The target is the HTH-type transcriptional regulator ImmR from Bacillota.

Target sequence: MNFKSMGQKIKRARERKGYTQEELAERVNLSVQHISVIERGIKAPRLETFLNIANELDVDADYLLADLLNVSEQLTSNELYDMMAEVSKKEKRRILEVVKVLIEMADK

Starting antibody Fv, with heavy (HC) and light (LC) chains each numbered sequentially: VH: QITLKESGPTLVKPTQTLTLTCTVSGFSGTKKAVHWIRQPPGKALEWLGVIWGKGKINYNAAFMSRLTITKDNSKNQVVLTMNNMDPVDTATYYCARLDTEVLSFAYWGQGTLVTVSS VL: DIQMTQSPSSLSASVGDRVTITCKASQDIYFLLAWYQQKPGKAPKLLIYDATKRLTGVPDRFSGSGYGTDFTFTISSLQPEDIATYFCQQVLEFPFTFGQGTKLEIK

Co-folded model of the target and the binder:
């Protein structure tokens, strides 16, 4: 099982939050080197560590695990997250209103 | 250039409390993690703990009951306090820091030998 | 805690000899191993990080190898200034732990 995609997503989320590896390590009680090998996909985090990282970075577990799951829907996990990550709160609200209209127009 | 220097008493009596100060100079000062490591004469190095840039601490469980690490960012100082000293605690005490690229202890203080005897 | 077992505890060799020191971790530490040189009365000096990478300014005669649990530190041609004690250290997780050291002497 290849953890490189998950590690890269963790790194991207950390950088988006403005944390250095040292700052994340402090927050989740790991050595900096432990964070480094998780981000490089060399070591998979244990469940508790994974949850602590996801919660600290405000990132969905589904997004982090999307490329490891056989049944994951790519649009709902990878593409939507990436598209919305750089969008301001005001723009997210505007986009949500458009999505609501599209959903209301759908058959089901 | 980052430098670290330990200061404090070199002789402590059994049962007394040891207080050592690490003064950190360089761009980031104590805004980066600082570690304490000791070396008993002729023996392996022992990691004591780390104080992180935001002040959180991780201790080595073997010393946790007697050990306190604090810092004063305004003075760029990290303070080690170890209670109930015993002759087996005789060691050279170092403060040390990781290099951010290498992620290994590239920066060490000169160390201070603390002798615990009557 | 991850235990680091280093061998031999002491070693005597001639100038020009190849010197090999081994370090074994009690569990998988991947490549997260450092090697230090310590001369009497001095703080440890980092030589090798990530098991195999020389720190800038460290002579080519020093090298490291290994991955997982078994690691080797080599001096390809011993020089008089290499008299020191050498330590390994795992850097994967707290508490960081060190080998007991190998005291290297020149015959």
């Amino acid at each position: 099982m290849n953890f490189k995609s998950m590690g890269q997503k963790i790194k991207r989320a950390r950088e988006r939050k403005g944390y250095t590896q040292e700052e994340l390590a402090e927050r989740v009680n790991l050595s900096v080197q432990h964070i480094s090998v998780i981000e490089r996909g060399i070591k998979a985090p244990r469940l508790e560590t994974f949850l602590n990282i996801a919660n600290e970075l405000d990132v969905d577990a589904d997004y982090l695990l999307a490329d490891l799951l056989n049944v994951s829907e790519q649009l709902t996990s990878n593409e939507l997250y990436d598209m919305m990550a750089e969008v301001s709160k005001k723009e997210k609200r505007r986009i949500l209103e458009v999505v609501k209209v599209l959903i209301e127009m759908a058959d089901k | 250039q980052i430098t670290l220097k330990e200061s404090g008493p070199t002789l402590v009596k059994p049962t007394q409390t040891l207080t050592l100060t690490c003064t950190v100079s360089g761009f980031s000062g104590t805004k980066k993690a600082v570690h304490w490591i000791r070396q008993p004469p002729g023996k392996a190095l022992e990691w004591l703990g780390v104080i992180w840039g935001k002040g959180k601490i991780n201790y080595n469980a073997a010393f946790m009951s007697r050990l306190t690490i604090t810092k004063d960012n305004s003075k760029n100082q990290v303070v080690l306090t170890m209670n109930n000293m015993d002759p087996v605690d005789t060691a050279t005490y170092y403060c040390a820091r990781l290099d951010t690229e290498v992620l290994s202890f590239a920066y060490w203080g000169q160390g201070t030998l603390v002798t615990v005897s009557s | 805690d991850i235990q680091m077992t280093q061998s031999p505890s002491s070693l005597s060799a001639s100038v020009g000899d190849r010197v090999t020191i081994t370090c074994k971790a009690s569990q998988d530490i991947y490549f997260l191993l450092a090697w230090y040189q310590q001369k009497p009365g001095k703080a440890p000096k980092l030589l090798i990080y990530d098991a195999t990478k020389r720190l800038t300014g460290v002579p080519d005669r020093f090298s490291g190898s290994g991955y997982g649990t078994d690691f080797t530190f080599t001096i390809s041609s011993l020089q008089p200034e290499d008299i020191a004690t050498y330590f390994c250290q795992q850097v994967l997780e707290f508490p960081f732990t060190f080998g007991q050291g190998t005291k290297l002497e020149i015959k």

All structures and binding outcomes described here are computed predictions, not experimental measurements.

## Trial 1

LC Leu92Phe replaces a residue whose backbone hydrogen-bonds to target Ser31. The variant ranks about level with the starting design, which remains the parent sequence. Phenylalanine keeps the bond and adds packing against target His34 and Lys43, apparently without net benefit.

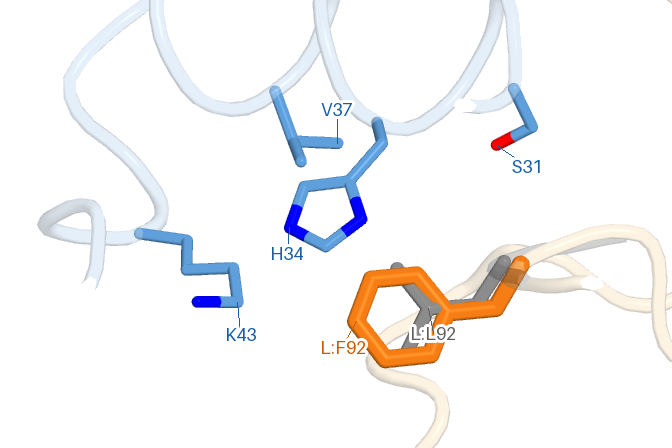
LC Leu92Phe, with the old side chain in gray, the new one in orange, and target Ser31, His34, Val37 and Lys43 in blue. Dashes in these pictures mark polar contacts in a single prediction; the text follows the consensus of the predictions, so the two can differ.

## Trial 2

HC Trp52Lys removes an indole that lies against target Glu22, Ala25, Glu26 and Val32. It is predicted to impair binding severely, and the complex cannot be modelled reliably. Although its charge suits the glutamates, a slender lysine probably cannot replace the broad, flat packing surface.

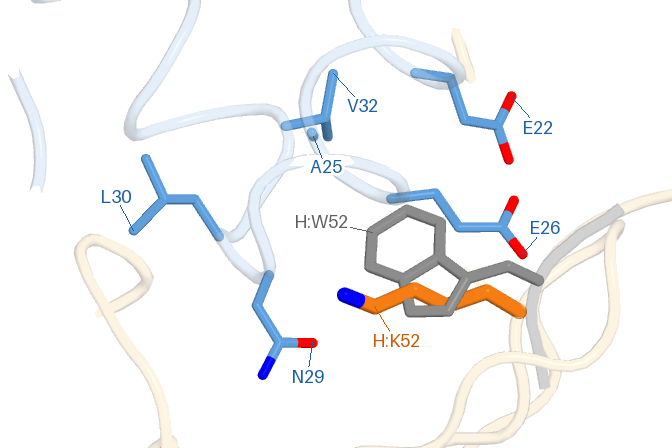
HC Trp52Lys beside target Glu22, Ala25, Glu26 and Val32.

## Trial 3

HC Lys54Tyr alters a residue that hydrogen-bonds to target Glu26 through its backbone. Predicted binding is essentially unchanged, and the parent sequence stays. Tyrosine retains that bond, forms another with target Glu23 and rests against both glutamates, so the added contacts bring no evident advantage.

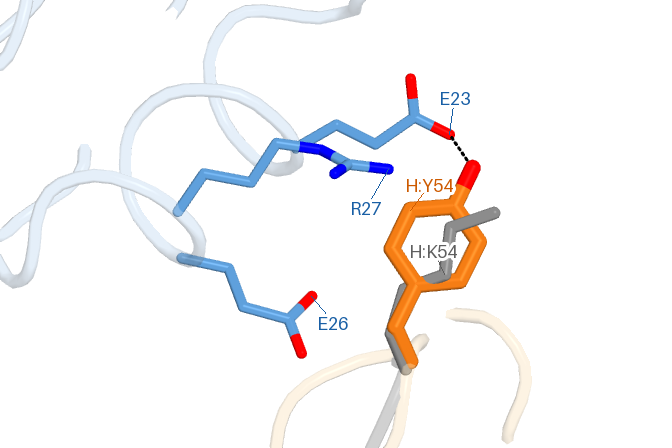
HC Lys54Tyr with target Glu23, Glu26 and Arg27.

## Trial 4

HC Lys32His exchanges a side chain that only grazes target Glu22. The variant ranks about the same and is not adopted. Histidine makes equally little contact, suggesting that neither residue contributes much.

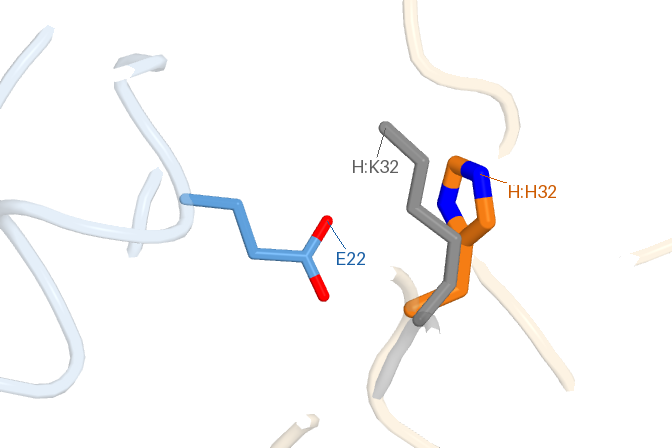
HC Lys32His near target Glu22.

## Trial 5

LC Phe94Gly removes a ring that rests on target Ser31. This design ranks far lower, with no dependable model of the complex. Glycine probably leaves a gap over the serine and may also loosen the CDR-L3 loop.

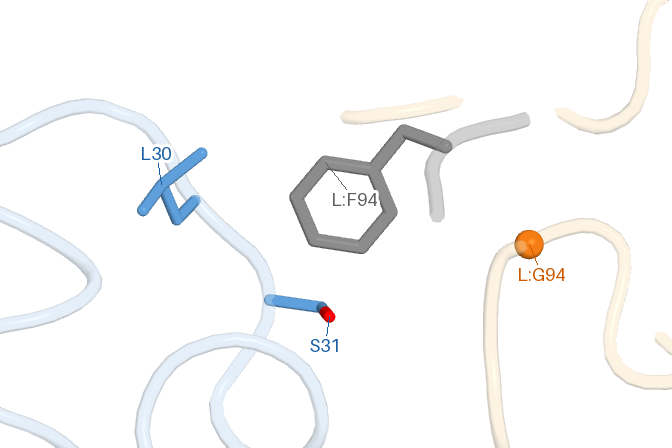
LC Phe94Gly beside target Leu30 and Ser31.

## Trial 6

LC Phe96Tyr adds a hydroxyl to another ring touching target Ser31. The substitution is predicted to improve binding and enters the parent sequence. Tyrosine keeps that contact and both packs against and hydrogen-bonds to target Gln33, while HC Trp52 loses contact with target Val32. The gain probably comes from giving the glutamine amide a polar partner while preserving the ring.

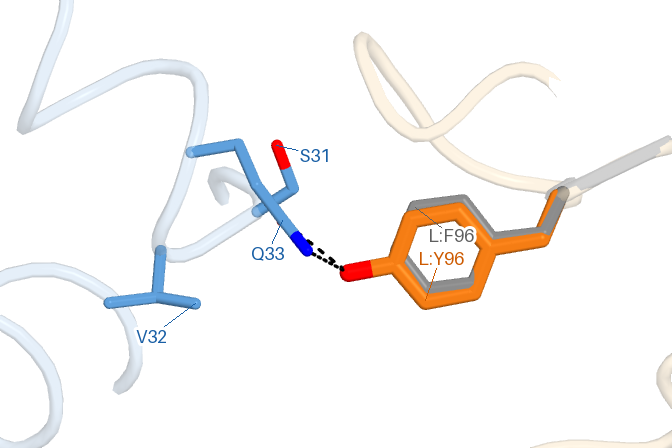
LC Phe96Tyr with target Ser31, Val32 and Gln33.

## Trial 7

LC Leu92Ile is paired with LC Tyr96Asp. The leucine backbone bonds to target Ser31, and the tyrosine engages target Ser31 and Gln33. The pair ranks far below the parent sequence and yields no trustworthy bound structure. Trading the ring for a short, charged side chain is a plausible cause, though the branched isoleucine may contribute.

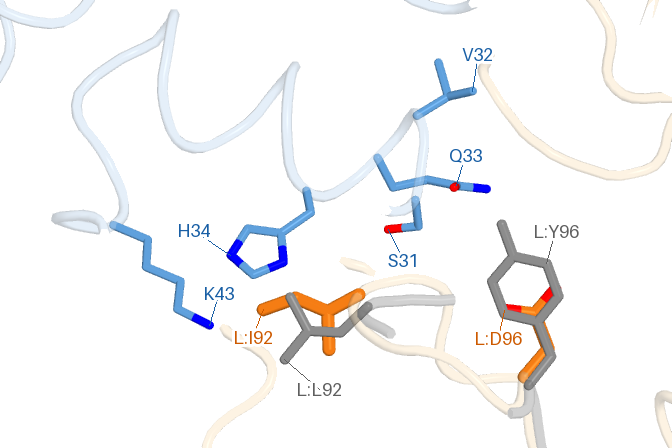
LC Leu92Ile and Tyr96Asp near target Ser31, Gln33, His34 and Lys43.

## Trial 8

HC Lys54Glu and LC Val91Leu change residues that touch target Glu26 and Gln33, respectively. The variant ranks higher, and both substitutions are carried forward. Glutamate keeps the backbone bond and packing with target Glu26 and forms a salt bridge with target Arg27, despite the like charge of target Glu23 nearby. Leucine still lies against target Gln33. The new ion pair, a better fit of the leucine, or both could explain the gain.

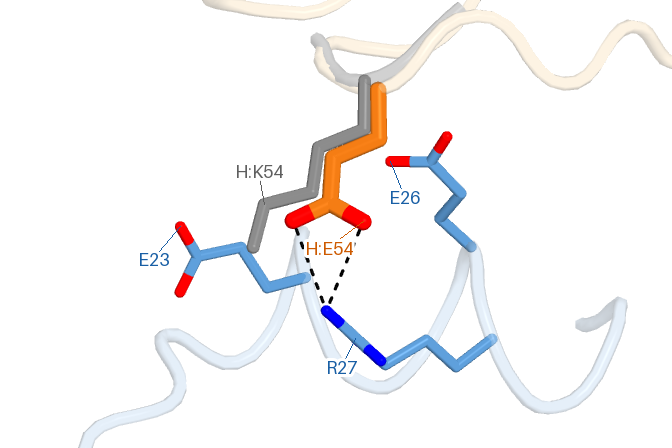
HC Lys54Glu among target Glu23, Glu26 and Arg27.

## Trial 9

LC Phe31Ile replaces a ring contacting target Val37, Arg40 and Ile42. Binding is predicted to improve, making this the new parent sequence. Isoleucine touches only target Ile42, while target Arg40 now forms a salt bridge with LC Asp50, although it also nears the positive LC Lys53. The smaller side chain may give the arginine room to reach its acidic partner.

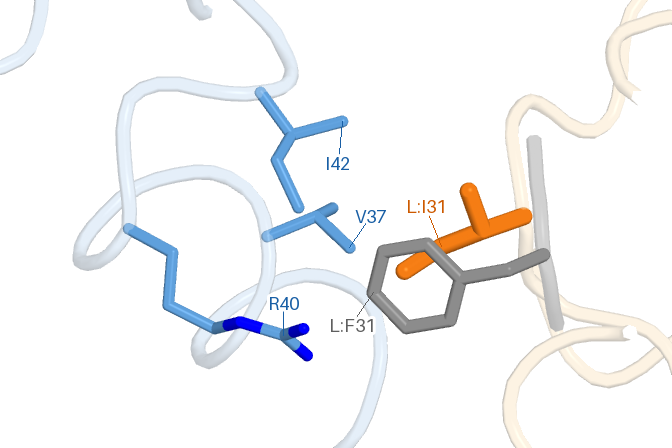
LC Phe31Ile beside target Val37, Arg40 and Ile42.

## Trial 10

LC Phe94His and LC Tyr96Glu replace both rings on target Ser31, the second of which also bonds to target Gln33. The combination ranks lower. Histidine maintains the serine contact, but glutamate scarcely reaches either residue. New packing of HC Trp52 and HC Leu98 against target Val32 does not compensate. Loss of the tyrosine is the likelier cause, though it is not isolated here.

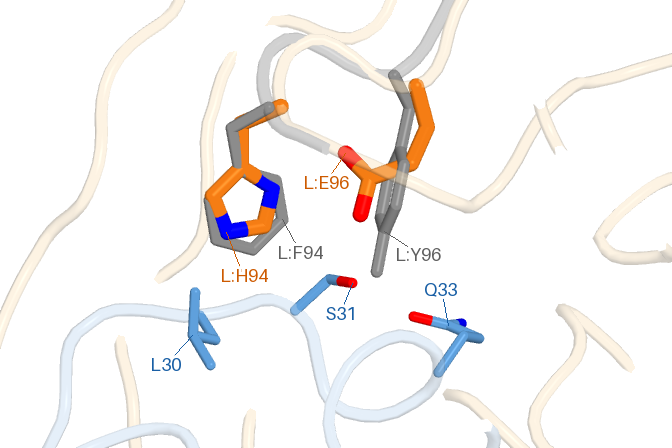
LC Phe94His and Tyr96Glu with target Leu30, Ser31 and Gln33.

## Trial 11

LC Tyr96Arg changes only the tyrosine that meets target Ser31 and Gln33. It is predicted to impair binding. Arginine still hydrogen-bonds to the glutamine but packs against neither residue. LC Leu91 loses a backbone bond to target Ser31, while LC Leu92 gains one to target His34. A hydrogen bond from LC position 96 thus seems insufficient without the ring's close fit.

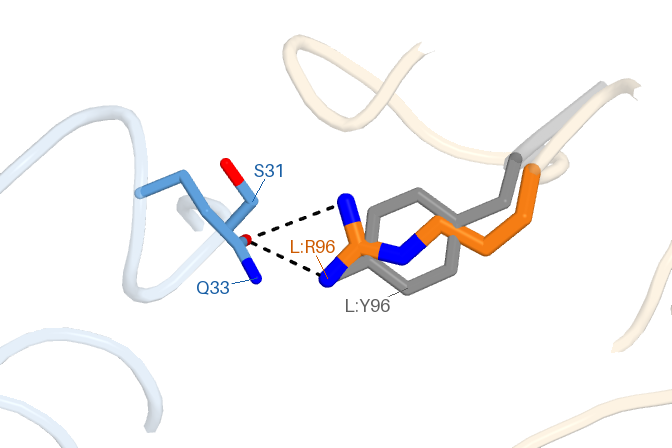
LC Tyr96Arg beside target Ser31 and Gln33.

## Trial 12

HC Trp52Glu accompanies HC Lys56Leu. The tryptophan covers target Glu22, Ala25 and Glu26, and the lysine hydrogen-bonds to target Glu26 and Asn29. Together the substitutions rank far lower. The new glutamate sits close to both target glutamates, where repulsion is likely. Leucine packs against target Glu26 and Asn29 but keeps only its backbone hydrogen bond, and LC Leu91 loses its bond to target Ser31. Either substitution could carry part of the cost.

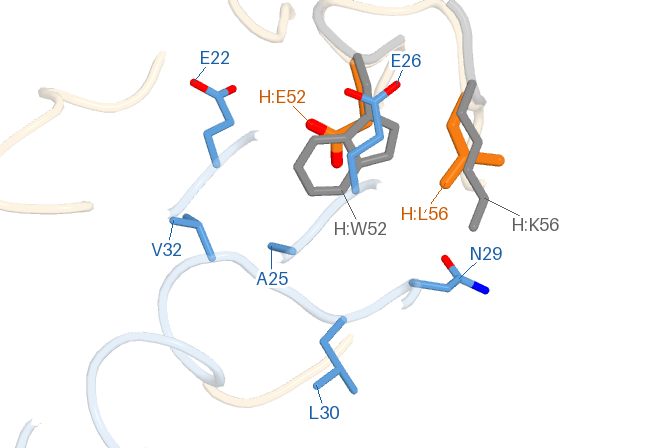
HC Trp52Glu and Lys56Leu near target Glu22, Ala25, Glu26 and Asn29.

## Trial 13

LC Tyr30Phe takes the hydroxyl from a ring lying against target Ile42 and Lys43. The ranking hardly moves, and the parent sequence keeps tyrosine. Phenylalanine makes the same contacts, implying that the hydroxyl is dispensable here.

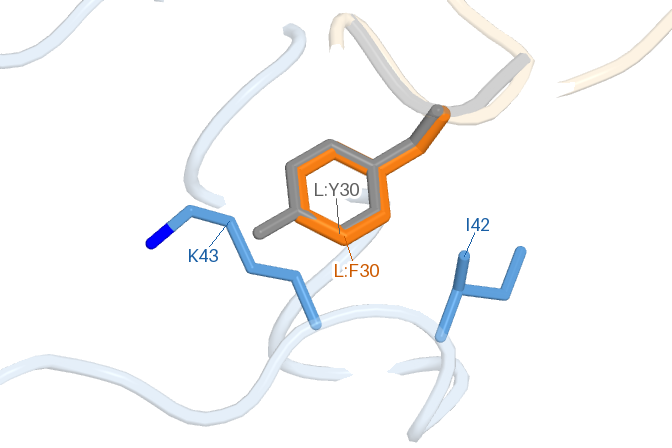
LC Tyr30Phe with target Ile42 and Lys43.

## Trial 14

LC Leu32Val shortens a side chain touching target Gln33 and Val37. This variant ranks higher and becomes the parent sequence. Valine retains only the glutamine contact, and LC Leu92 no longer touches target Lys43. These losses do not explain the gain, although a smaller residue may ease crowding.

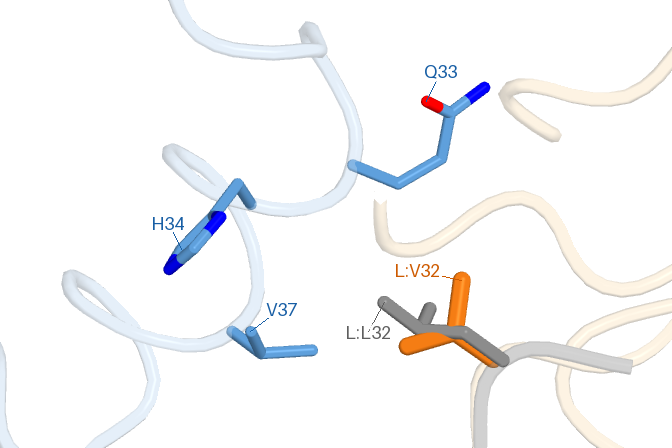
LC Leu32Val beside target Gln33, His34 and Val37.

## Trial 15

LC Tyr30Asp puts an acid in place of the ring on target Ile42 and Lys43. The change is predicted to impair binding. Aspartate still touches the isoleucine and forms a salt bridge with the lysine, which also regains contact with LC Leu92. The ion pair probably cannot repay the lost aromatic surface and the cost of stripping water from a carboxylate.

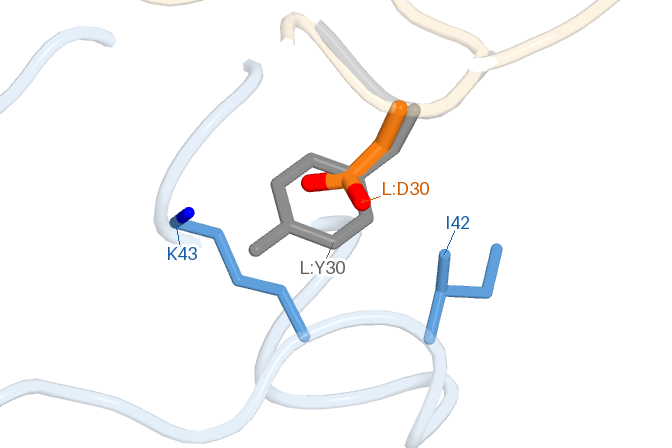
LC Tyr30Asp near target Ile42 and Lys43.

## Trial 16

LC Val32Phe enlarges a residue resting against target Gln33. The result ranks far below the parent sequence. Phenylalanine additionally reaches target Val37, but target Ser31 loses both its bond to the LC Leu91 backbone and its packing with LC Tyr96. Bulk here probably displaces CDR-L3, consistent with valine also outranking leucine.

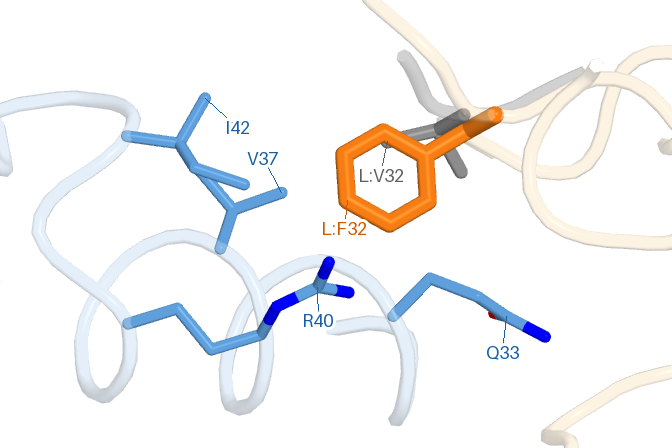
LC Val32Phe with target Gln33, Val37, Arg40 and Ile42.

## Trial 17

HC Trp52Arg and HC Leu103Gly replace the indole on target Glu22, Ala25 and Glu26 and the leucine on target Val32 and Gln33. Predicted binding stays about the same, and neither is adopted. Arginine packs against target Glu26 and hydrogen-bonds to the backbone of target Leu30, while glycine preserves the backbone bond to target Gln33. HC Gly53 gains a bond to target Glu26, but HC Ala33 disengages from target Glu22 and LC Tyr96 stops packing against target Gln33. The flat guanidinium group may stand in for the indole better than lysine does, though the paired substitution leaves this uncertain.

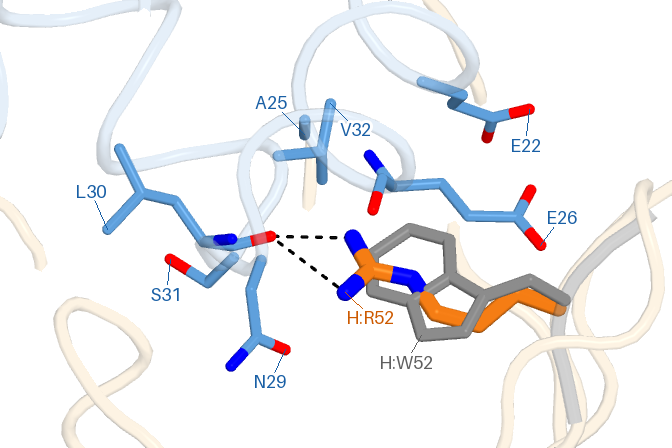
HC Trp52Arg beside target Glu22, Ala25, Glu26 and Leu30.

## Trial 18

LC Leu91Tyr and LC Leu92Glu alter residues that touch target Gln33 and His34, respectively, and whose backbones both bond to target Ser31. The pair is predicted to impair binding greatly. Both backbone bonds persist, and glutamate trades the histidine contact for a salt bridge with target Lys43. The new tyrosine lies against target Gln33, while LC Tyr96 loses that packing. Crowding around the glutamine is plausible, but the two effects cannot be separated.

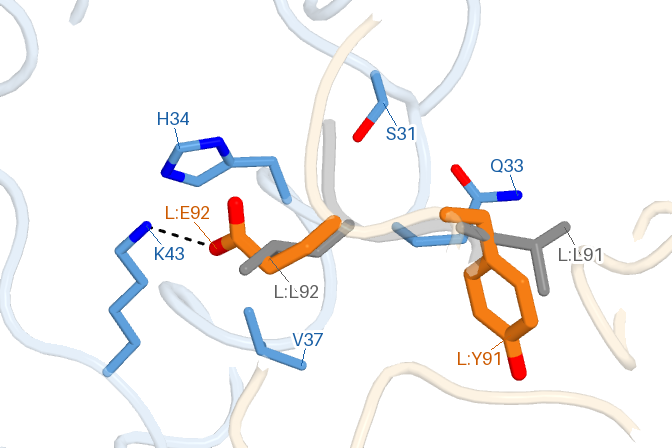
LC Leu91Tyr and Leu92Glu near target Ser31, Gln33, His34 and Lys43.

## Resulting design and target preferences

The best design, from trial 14, ranks far higher than the start. It carries HC Lys54Glu with LC Phe31Ile, Leu32Val, Val91Leu and Phe96Tyr, and its interface is predicted with confidence.

Final sequence: VH: QITLKESGPTLVKPTQTLTLTCTVSGFSGTKKAVHWIRQPPGKALEWLGVIWGEGKINYNAAFMSRLTITKDNSKNQVVLTMNNMDPVDTATYYCARLDTEVLSFAYWGQGTLVTVSS VL: DIQMTQSPSSLSASVGDRVTITCKASQDIYIVLAWYQQKPGKAPKLLIYDATKRLTGVPDRFSGSGYGTDFTFTISSLQPEDIATYFCQQLLEFPYTFGQGTKLEIK

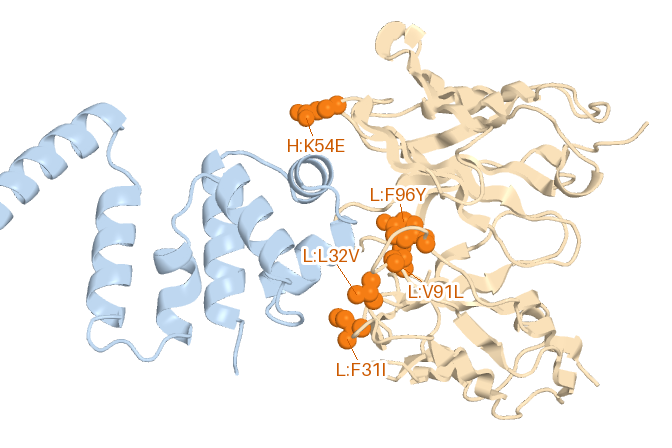
The final complex, with the target in pale blue, the binder in pale orange and side chains that differ from the start as orange spheres.

Around target Ser31 and Gln33, the predictions favor aromatic packing from LC Phe94 and LC Tyr96, whose hydroxyl also suits the glutamine. Backbone hydrogen bonds from LC Leu91, LC Leu92 and HC Leu103 complete this patch. Nearby, they favor compact aliphatic residues at LC 31 and 32, and a ring at LC 30, either tyrosine or phenylalanine, against target Ile42 and Lys43.

Along the target helix from Glu22 to Arg27, they favor a broad side chain such as tryptophan at HC 52, with arginine tolerated in the one pairing tried. The backbone of HC 54 to 56 engages target Glu26, and HC Glu54 pairs with target Arg27, although its benefit is seen only together with LC Leu91.

The predictions disfavor lysine at HC 52, bulk at LC 32 and loss of the rings at LC 30, 94 or 96. Paired substitutions also caution against an acid at HC 52 and against tyrosine with glutamate at LC 91 and 92. A salt bridge to target Lys43 is not expected to make up for lost packing.